Side-chain changes in a minibinder against a PaaI family thioesterase

A lysine stood out at the binding site of the target, a PaaI family thioesterase from a Gammaproteobacteria bacterium. It projected from a strand, offering the 75-residue minibinder a charged tip for polar partners and a hydrocarbon stem for packing.

Target sequence: MRDEQRRSLDGLRARAITIPMPQADRDKWAGGFNQLAAMQHFGATLDLADDKLVRVVLPKVEDHHRGGLGTSAVNGAVIAGMFDCALGVAGVMQFPRQRTGTVELSIKLLRPVVGDTLEFYAVAIKSSKAIAFAESELFSGGRLCALATGMVAIASDRDWAAVP

Starting binder sequence: GAKVELSLEEDGDDQIFNVRLLRSLLDPDDEKEAIAILAAFGYIIFSYQEASNNGKITPEMVKEYQEKANSLLSS

Computed backbone of the complex, before any changes:
């Protein structure tokens, strides 16, 4: 099971473009990100040691992460929110001095997420001047539970859409 | 605004349930839209996990999930 996860992540990494930031700077950025109240509140940790692979881990799934009322499956808002986090980091690392936002998020659900640990891995696969395309995989208990893609765009101080 | 599209794929004996969110960058600080998006995802993924634990997901279930998700996004 752990070897199968490693093989999947090798494939994800092989499709990735490089994070354009030296390891010391990535580690410092991740350290700051991990001090955010939201990360500490969720009990999640960002790891940017790899020069391509973004890792967001929830090492202990607790009752407030689950769906409630007789289900052990992880809450859907947690899954979506953590994918958005992992994909968003993969995207913003391509534009490290810019504010960004997610404009597209697609999730493929493969099986219920019932494990005690969540591991979200994300990479950027392509970057243009204003948009990064990202992919992410969710593992729980060493099993691939979901796949996601996202488009992460630079959000300027100007109103990009001018309201649709 | 935000739009979600649902679809169901068969992969041998397995099912793959797709959830796609599309939004513009109208106002990234729009808290009401963010709450609506999370509510829609929460409902959709919860419903998938309930149905998957009890058997296979049907096209009728997907239609129901789509209609409810649309309602959540429009509120």

The binder's second strand paired with target residues Val103 to Leu109, and its first helix lay alongside. All complexes were modelled, and the outcomes drawn from them were predictions rather than measurements.

1. For Q49L, the predicted verdict on binding was unfavorable. In the binder's helix, Gln49 had hydrogen-bonded to the backbone of target Val74 and Val113. Leucine's side chain cannot form such bonds, a likely cause, although it could not be placed reliably. The starting design remained the incumbent, the best so far.

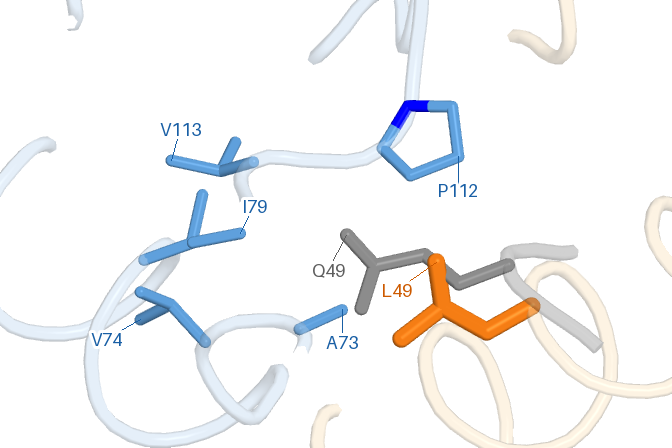
Q49L, with the old side chain gray, the new one orange, and target residues including Val74, Pro112 and Val113 blue. These views use one predicted model apiece and draw its polar contacts as dashes; the text counts only contacts that most of the models share.

2. The binder bearing L25F was predicted to perform like the incumbent. Leu25, in a binder loop, had rested on target Val103, whereas phenylalanine only grazed Trp160 and Ala161. The Val103 contact seemed dispensable at this position, and the change was not kept.

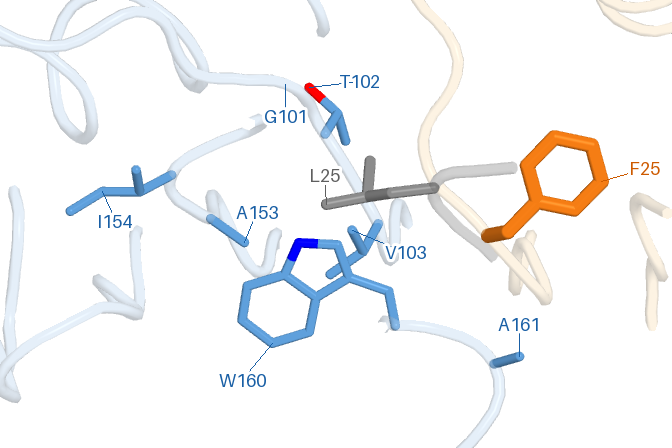
L25F near target Val103, Trp160 and Ala161.

3. F41L enhanced modelled binding. Phe41 of the binder's helix had touched target Ala80, Leu105 and Ile107, while leucine kept only Ala80. Elsewhere, binder Asp29 gained a salt bridge to target Arg99, and binder Arg23 and Ile45 reached target Thr102 and Ala80, respectively. The smaller side chain may have let the binder settle more closely. F41L was carried forward.

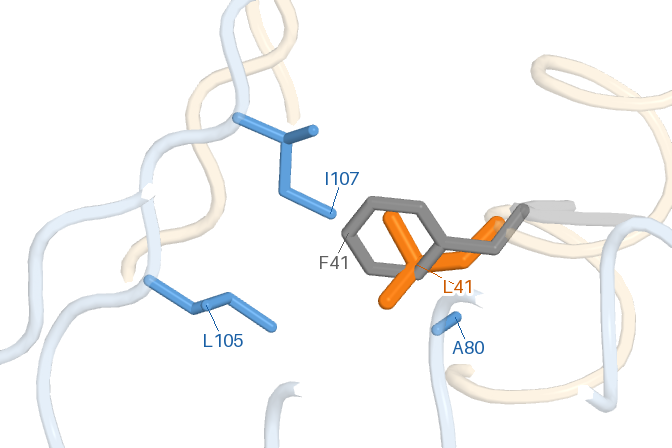
F41L with target Ala80, Leu105 and Ile107.

4. Next came L21F, which hurt predicted binding. On the binder's pairing strand, phenylalanine retained leucine's backbone hydrogen bond and packing with target Leu105, but binder Arg23 lost touch with target Thr102. Crowding by the ring was plausible, though the contacts did not establish it. Leu21 stayed.

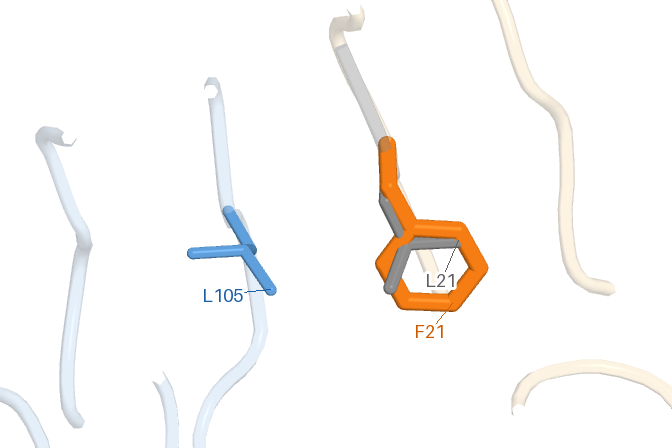
L21F beside target Leu105.

5. I45T in the binder was expected to lower affinity. From the helix, Ile45 had covered target Gly76, Ile79, Ala80 and Leu109. Threonine kept only Gly76, hydrogen-bonding to its backbone, and binder Leu21, Tyr48 and Gln49 also lost contacts. New interactions with target Arg158 and Asp159 apparently could not replace the hydrophobic packing, and the change was dropped.

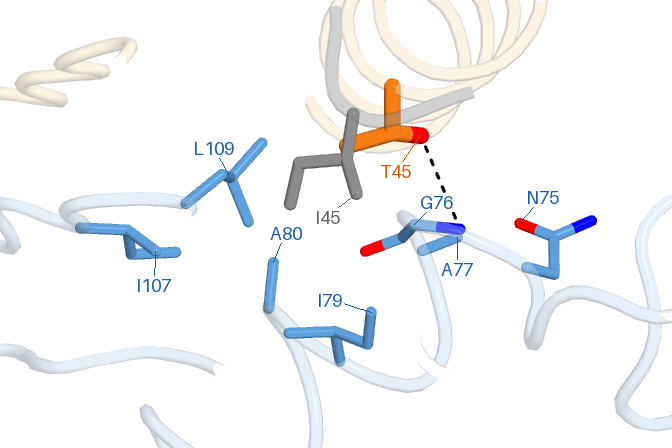
I45T among target Gly76, Ile79, Ala80 and Leu109.

6. The computed verdict on D27L was unfavorable. Asp27, in the binder's loop, had no lasting target contact, and leucine merely brushed target Gly101 and Val103. The salt bridge from binder Asp29 to target Arg99 disappeared, suggesting that Asp27 helped to position the loop. Aspartate was retained.

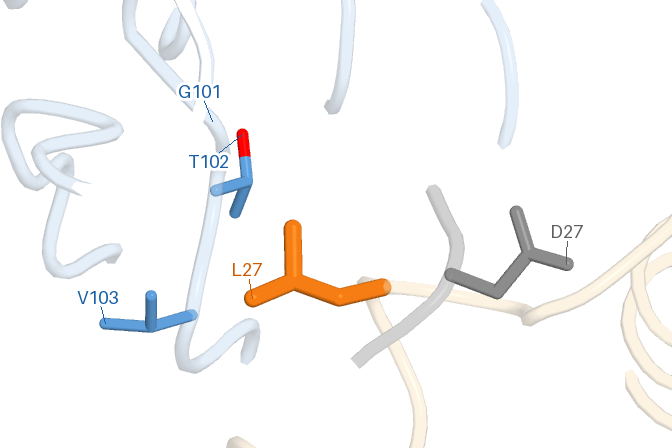
D27L near target Gly101, Thr102 and Val103, with the old binder laid onto the new pose.

7. The binder bearing F46N far outperformed the incumbent in the predictions. Phe46, on the binder's helix, had only skimmed target Thr71 and Gly76. Asparagine hydrogen-bonded to the Gly76 backbone and lay against Leu69, so a small amide probably suited this exposed backbone better than a ring. Binder Glu50 exchanged a hydrogen bond to target Thr71 for packing with Leu69, binder Leu26 reached target Trp160, and binder Arg23 left target Thr102. F46N was carried forward.

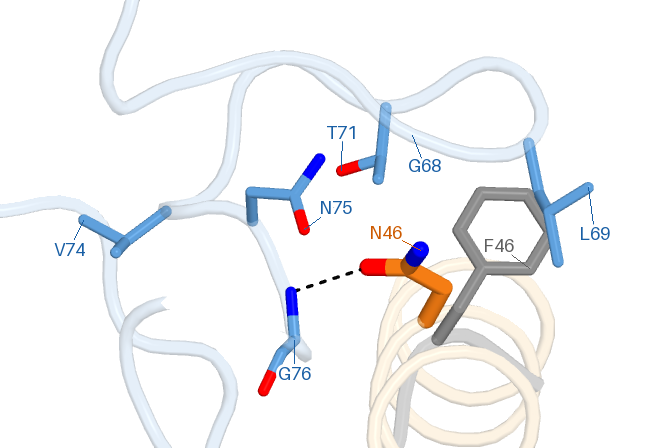
F46N with target Leu69, Thr71 and Gly76.

8. Modelled binding was essentially unaffected by L26F. Leu26 of the binder's loop had lain against target Gly101, Val103, Ala155 and Trp160. Phenylalanine kept these and added Thr100, while binder Asn46 lost contact with target Leu69. The patch seemed to accept extra bulk without rewarding it, and the incumbent stood.

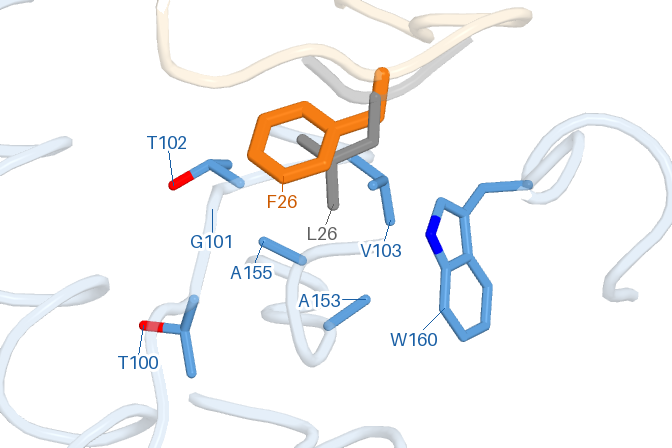
L26F against target Thr100, Gly101, Val103, Ala155 and Trp160.

9. Y43E made little difference to predicted binding. Tyr43 of the binder's helix had lightly touched target Leu69, and glutamate found no stable partner. Binder Leu38 gained packing, while Leu22 and Leu26 lost some and Arg23 lost its backbone bond to target Val103. Position 43 appeared peripheral, and the change was set aside.

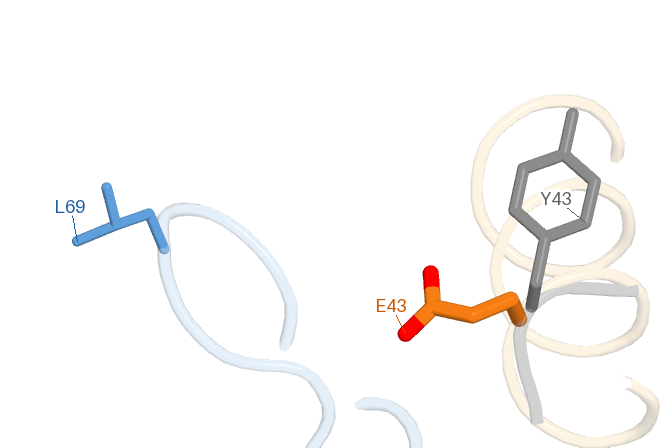
Y43E near target Leu69.

10. L25G in the binder was expected to raise affinity. By this round, Leu25 made only glancing contact with target Trp160. Glycine made no steady contact, and binder Glu50 left target Leu69, so the contacts did not explain the gain. Glycine may have allowed the loop a less strained conformation. L25G was carried forward.

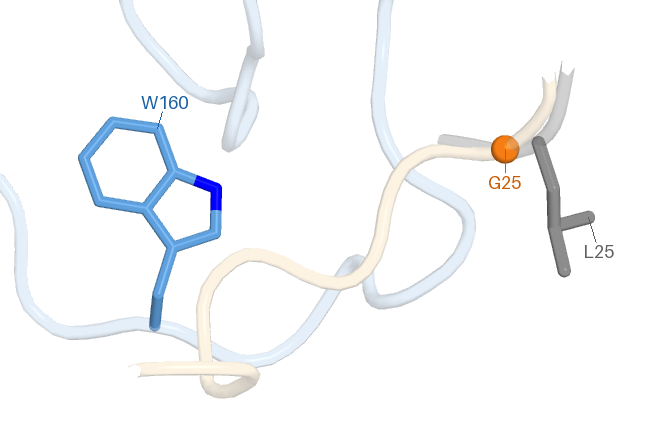
L25G near target Trp160.

11. For K3R, the predicted verdict was neutral. Neither lysine nor arginine engaged the target from this position on the binder's first strand. The exchange preserved a positive charge away from the interface, which presumably accounted for the result. Lys3 stayed.

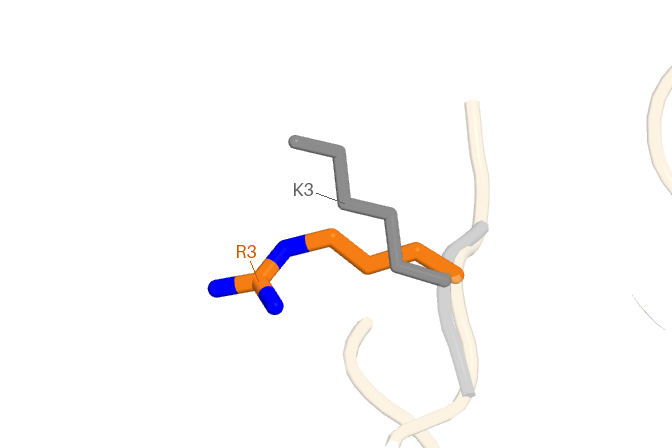
K3R, with no target residue close enough to be drawn.

12. The binder bearing V19T was predicted to underperform the incumbent. On the pairing strand, threonine kept valine's backbone hydrogen bond to target Ile107 and added packing against it, while binder Asn53 lost contact with target Pro112. The two side chains are similar in shape, so the cost may have come from placing a hydroxyl in nonpolar surroundings. Valine was retained.

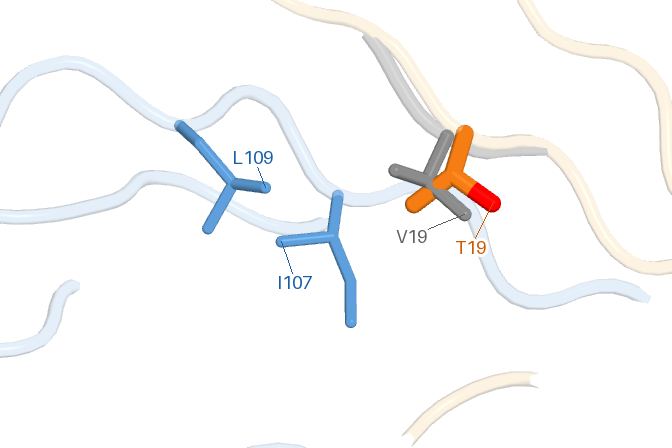
V19T beside target Ile107 and Leu109.

13. G42D left modelled binding about the same. Gly42, in the binder's helix, had scarcely met target Gly76 and Ala77. Aspartate packed against both and hydrogen-bonded to their backbone, but the cost of stripping water from its carboxylate may have cancelled the benefit. The change was not adopted.

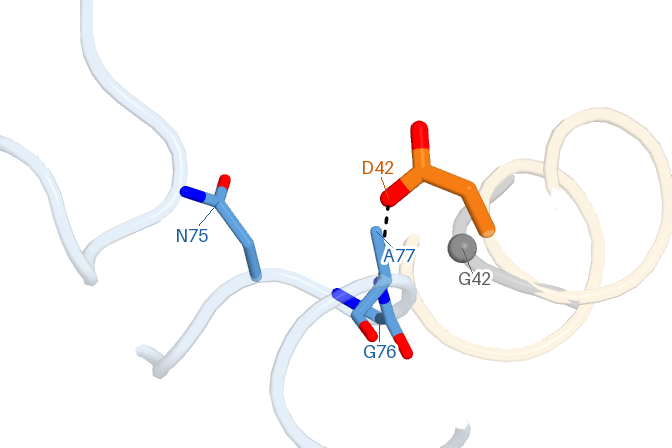
G42D with target Asn75, Gly76 and Ala77.

14. At the same position, G42M did not appreciably alter predicted binding. Methionine rested on target Gly76 and Ala77, which glycine had only grazed, and binder Glu50 regained target Leu69. There seemed to be room for either a charged or a nonpolar side chain, with little to gain from filling it. Gly42 stayed.

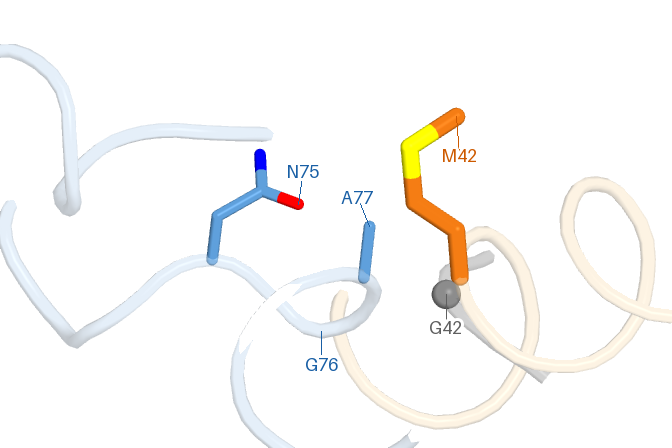
G42M with target Asn75, Gly76 and Ala77.

15. R23N in the binder was expected to leave affinity intact. At the end of the pairing strand, Arg23 had packed against target Val103 and shared a backbone hydrogen bond with it, whereas asparagine only brushed Ala161. Packing with target Glu104 and Gly101 also diminished. However, binder Leu26 gained a backbone bond to target Thr102, and the loop made new contacts with Asp84 and Trp160, perhaps in compensation. The incumbent stood.

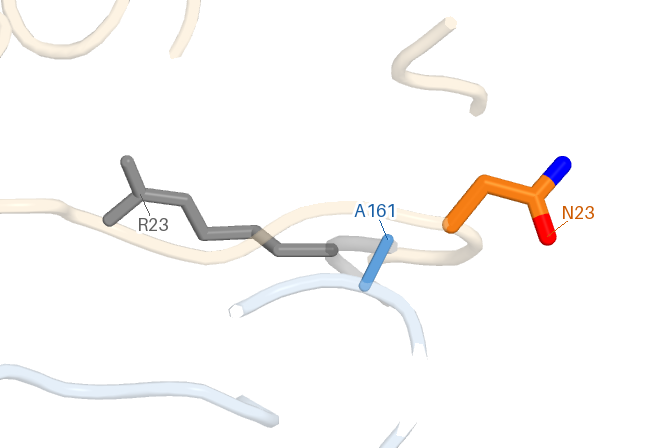
R23N near target Ala161, with the old binder laid onto the new pose.

16. The computed verdict on L41R was strongly unfavorable. Arginine kept leucine's contact with target Ala80 and extended from the helix to target Leu105, which binder Leu21 no longer packed against. Burying a charge on this nonpolar surface, and possibly displacing Leu21, probably explained why it fared so poorly. Leu41 was retained.

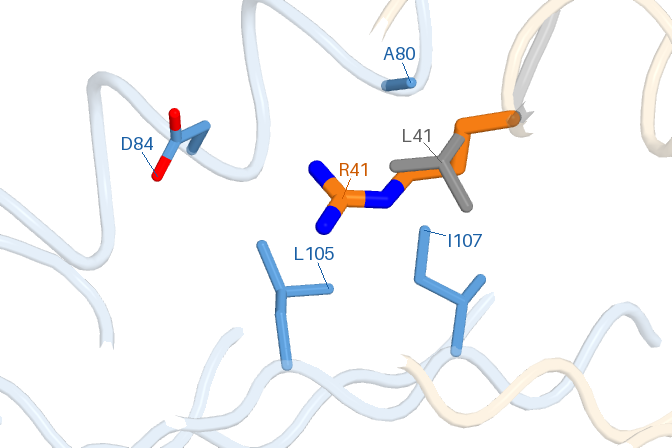
L41R among target Ala80, Asp84, Leu105 and Ile107.

17. The binder bearing L26V performed like the incumbent in the predictions. In the loop, valine preserved leucine's contacts with target Gly101 and Val103 and touched Trp160 in place of Ala153. Together with L26F, this suggested tolerance for hydrophobic side chains of different sizes. The change was not kept.

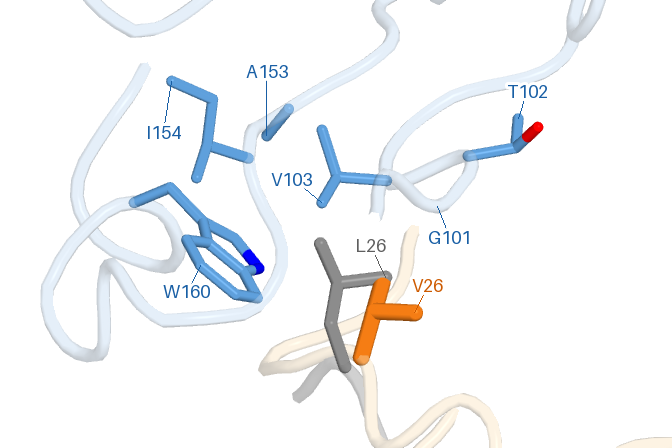
L26V against target Gly101, Val103, Ala153 and Trp160.

18. L21W greatly diminished modelled binding. Tryptophan kept leucine's backbone bond and packing with target Leu105 and spread onto Thr102 and Glu104, while binder Pro28 shifted from target Arg99 to Trp160. The penalty grew from phenylalanine to tryptophan, consistent with limited space at this strand position. Leu21 stayed.

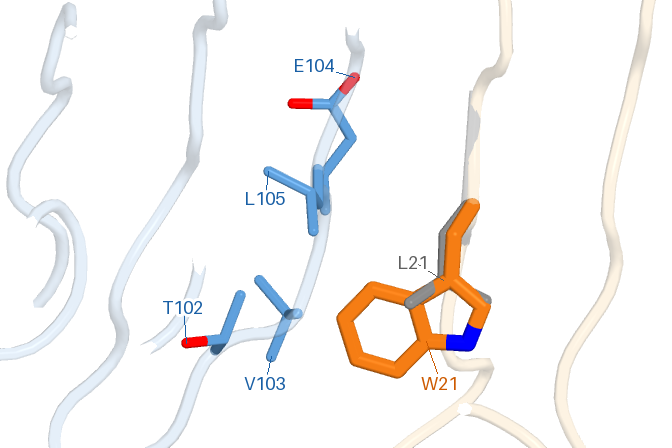
L21W with target Thr102, Glu104 and Leu105.

The best design overall carried L25G/F41L/F46N. It ranked far above the start in predicted binding, and its interface was modelled with confidence.

Final binder sequence: GAKVELSLEEDGDDQIFNVRLLRSGLDPDDEKEAIAILAALGYIINSYQEASNNGKITPEMVKEYQEKANSLLSS

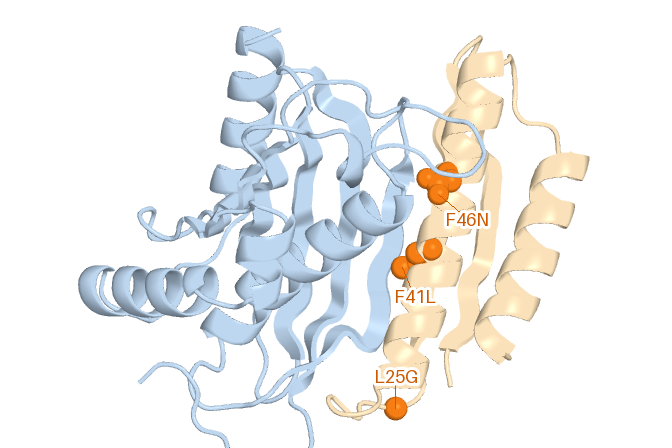
The final complex, with the target pale blue, the binder pale orange, and the side chains that differ from the start as orange spheres.

The predictions favored a binder strand paired along the target's, with backbone hydrogen bonds from binder Phe17, Val19 and Leu21 to target Leu109, Ile107 and Leu105. Nonpolar valine was preferred to threonine at position 19, and leucine to aromatic rings at 21. Binder Glu9, Ile16 and Asn18 surrounded target Lys108, and binder Arg20 formed a salt bridge with target Glu104, although these positions were not varied.

On the binder's helix, the predictions favored aliphatic side chains over the target's nonpolar surface, with Leu41 and Ile45 around target Ala80. They favored amides facing exposed backbone, with Asn46 at target Gly76 and Gln49 at target Val74 and Val113. Binder Tyr48, also unvaried, bonded to the backbone of target Leu110 and Arg111. The binder's loop did best with Gly25 and Asp27, while positions 3, 23, 26, 42 and 43 tolerated the changes tried. The predictions argued chiefly against aromatic bulk at 21, 41 or 46, arginine at 41, threonine at 19 or 45, and leucine at 27 or 49.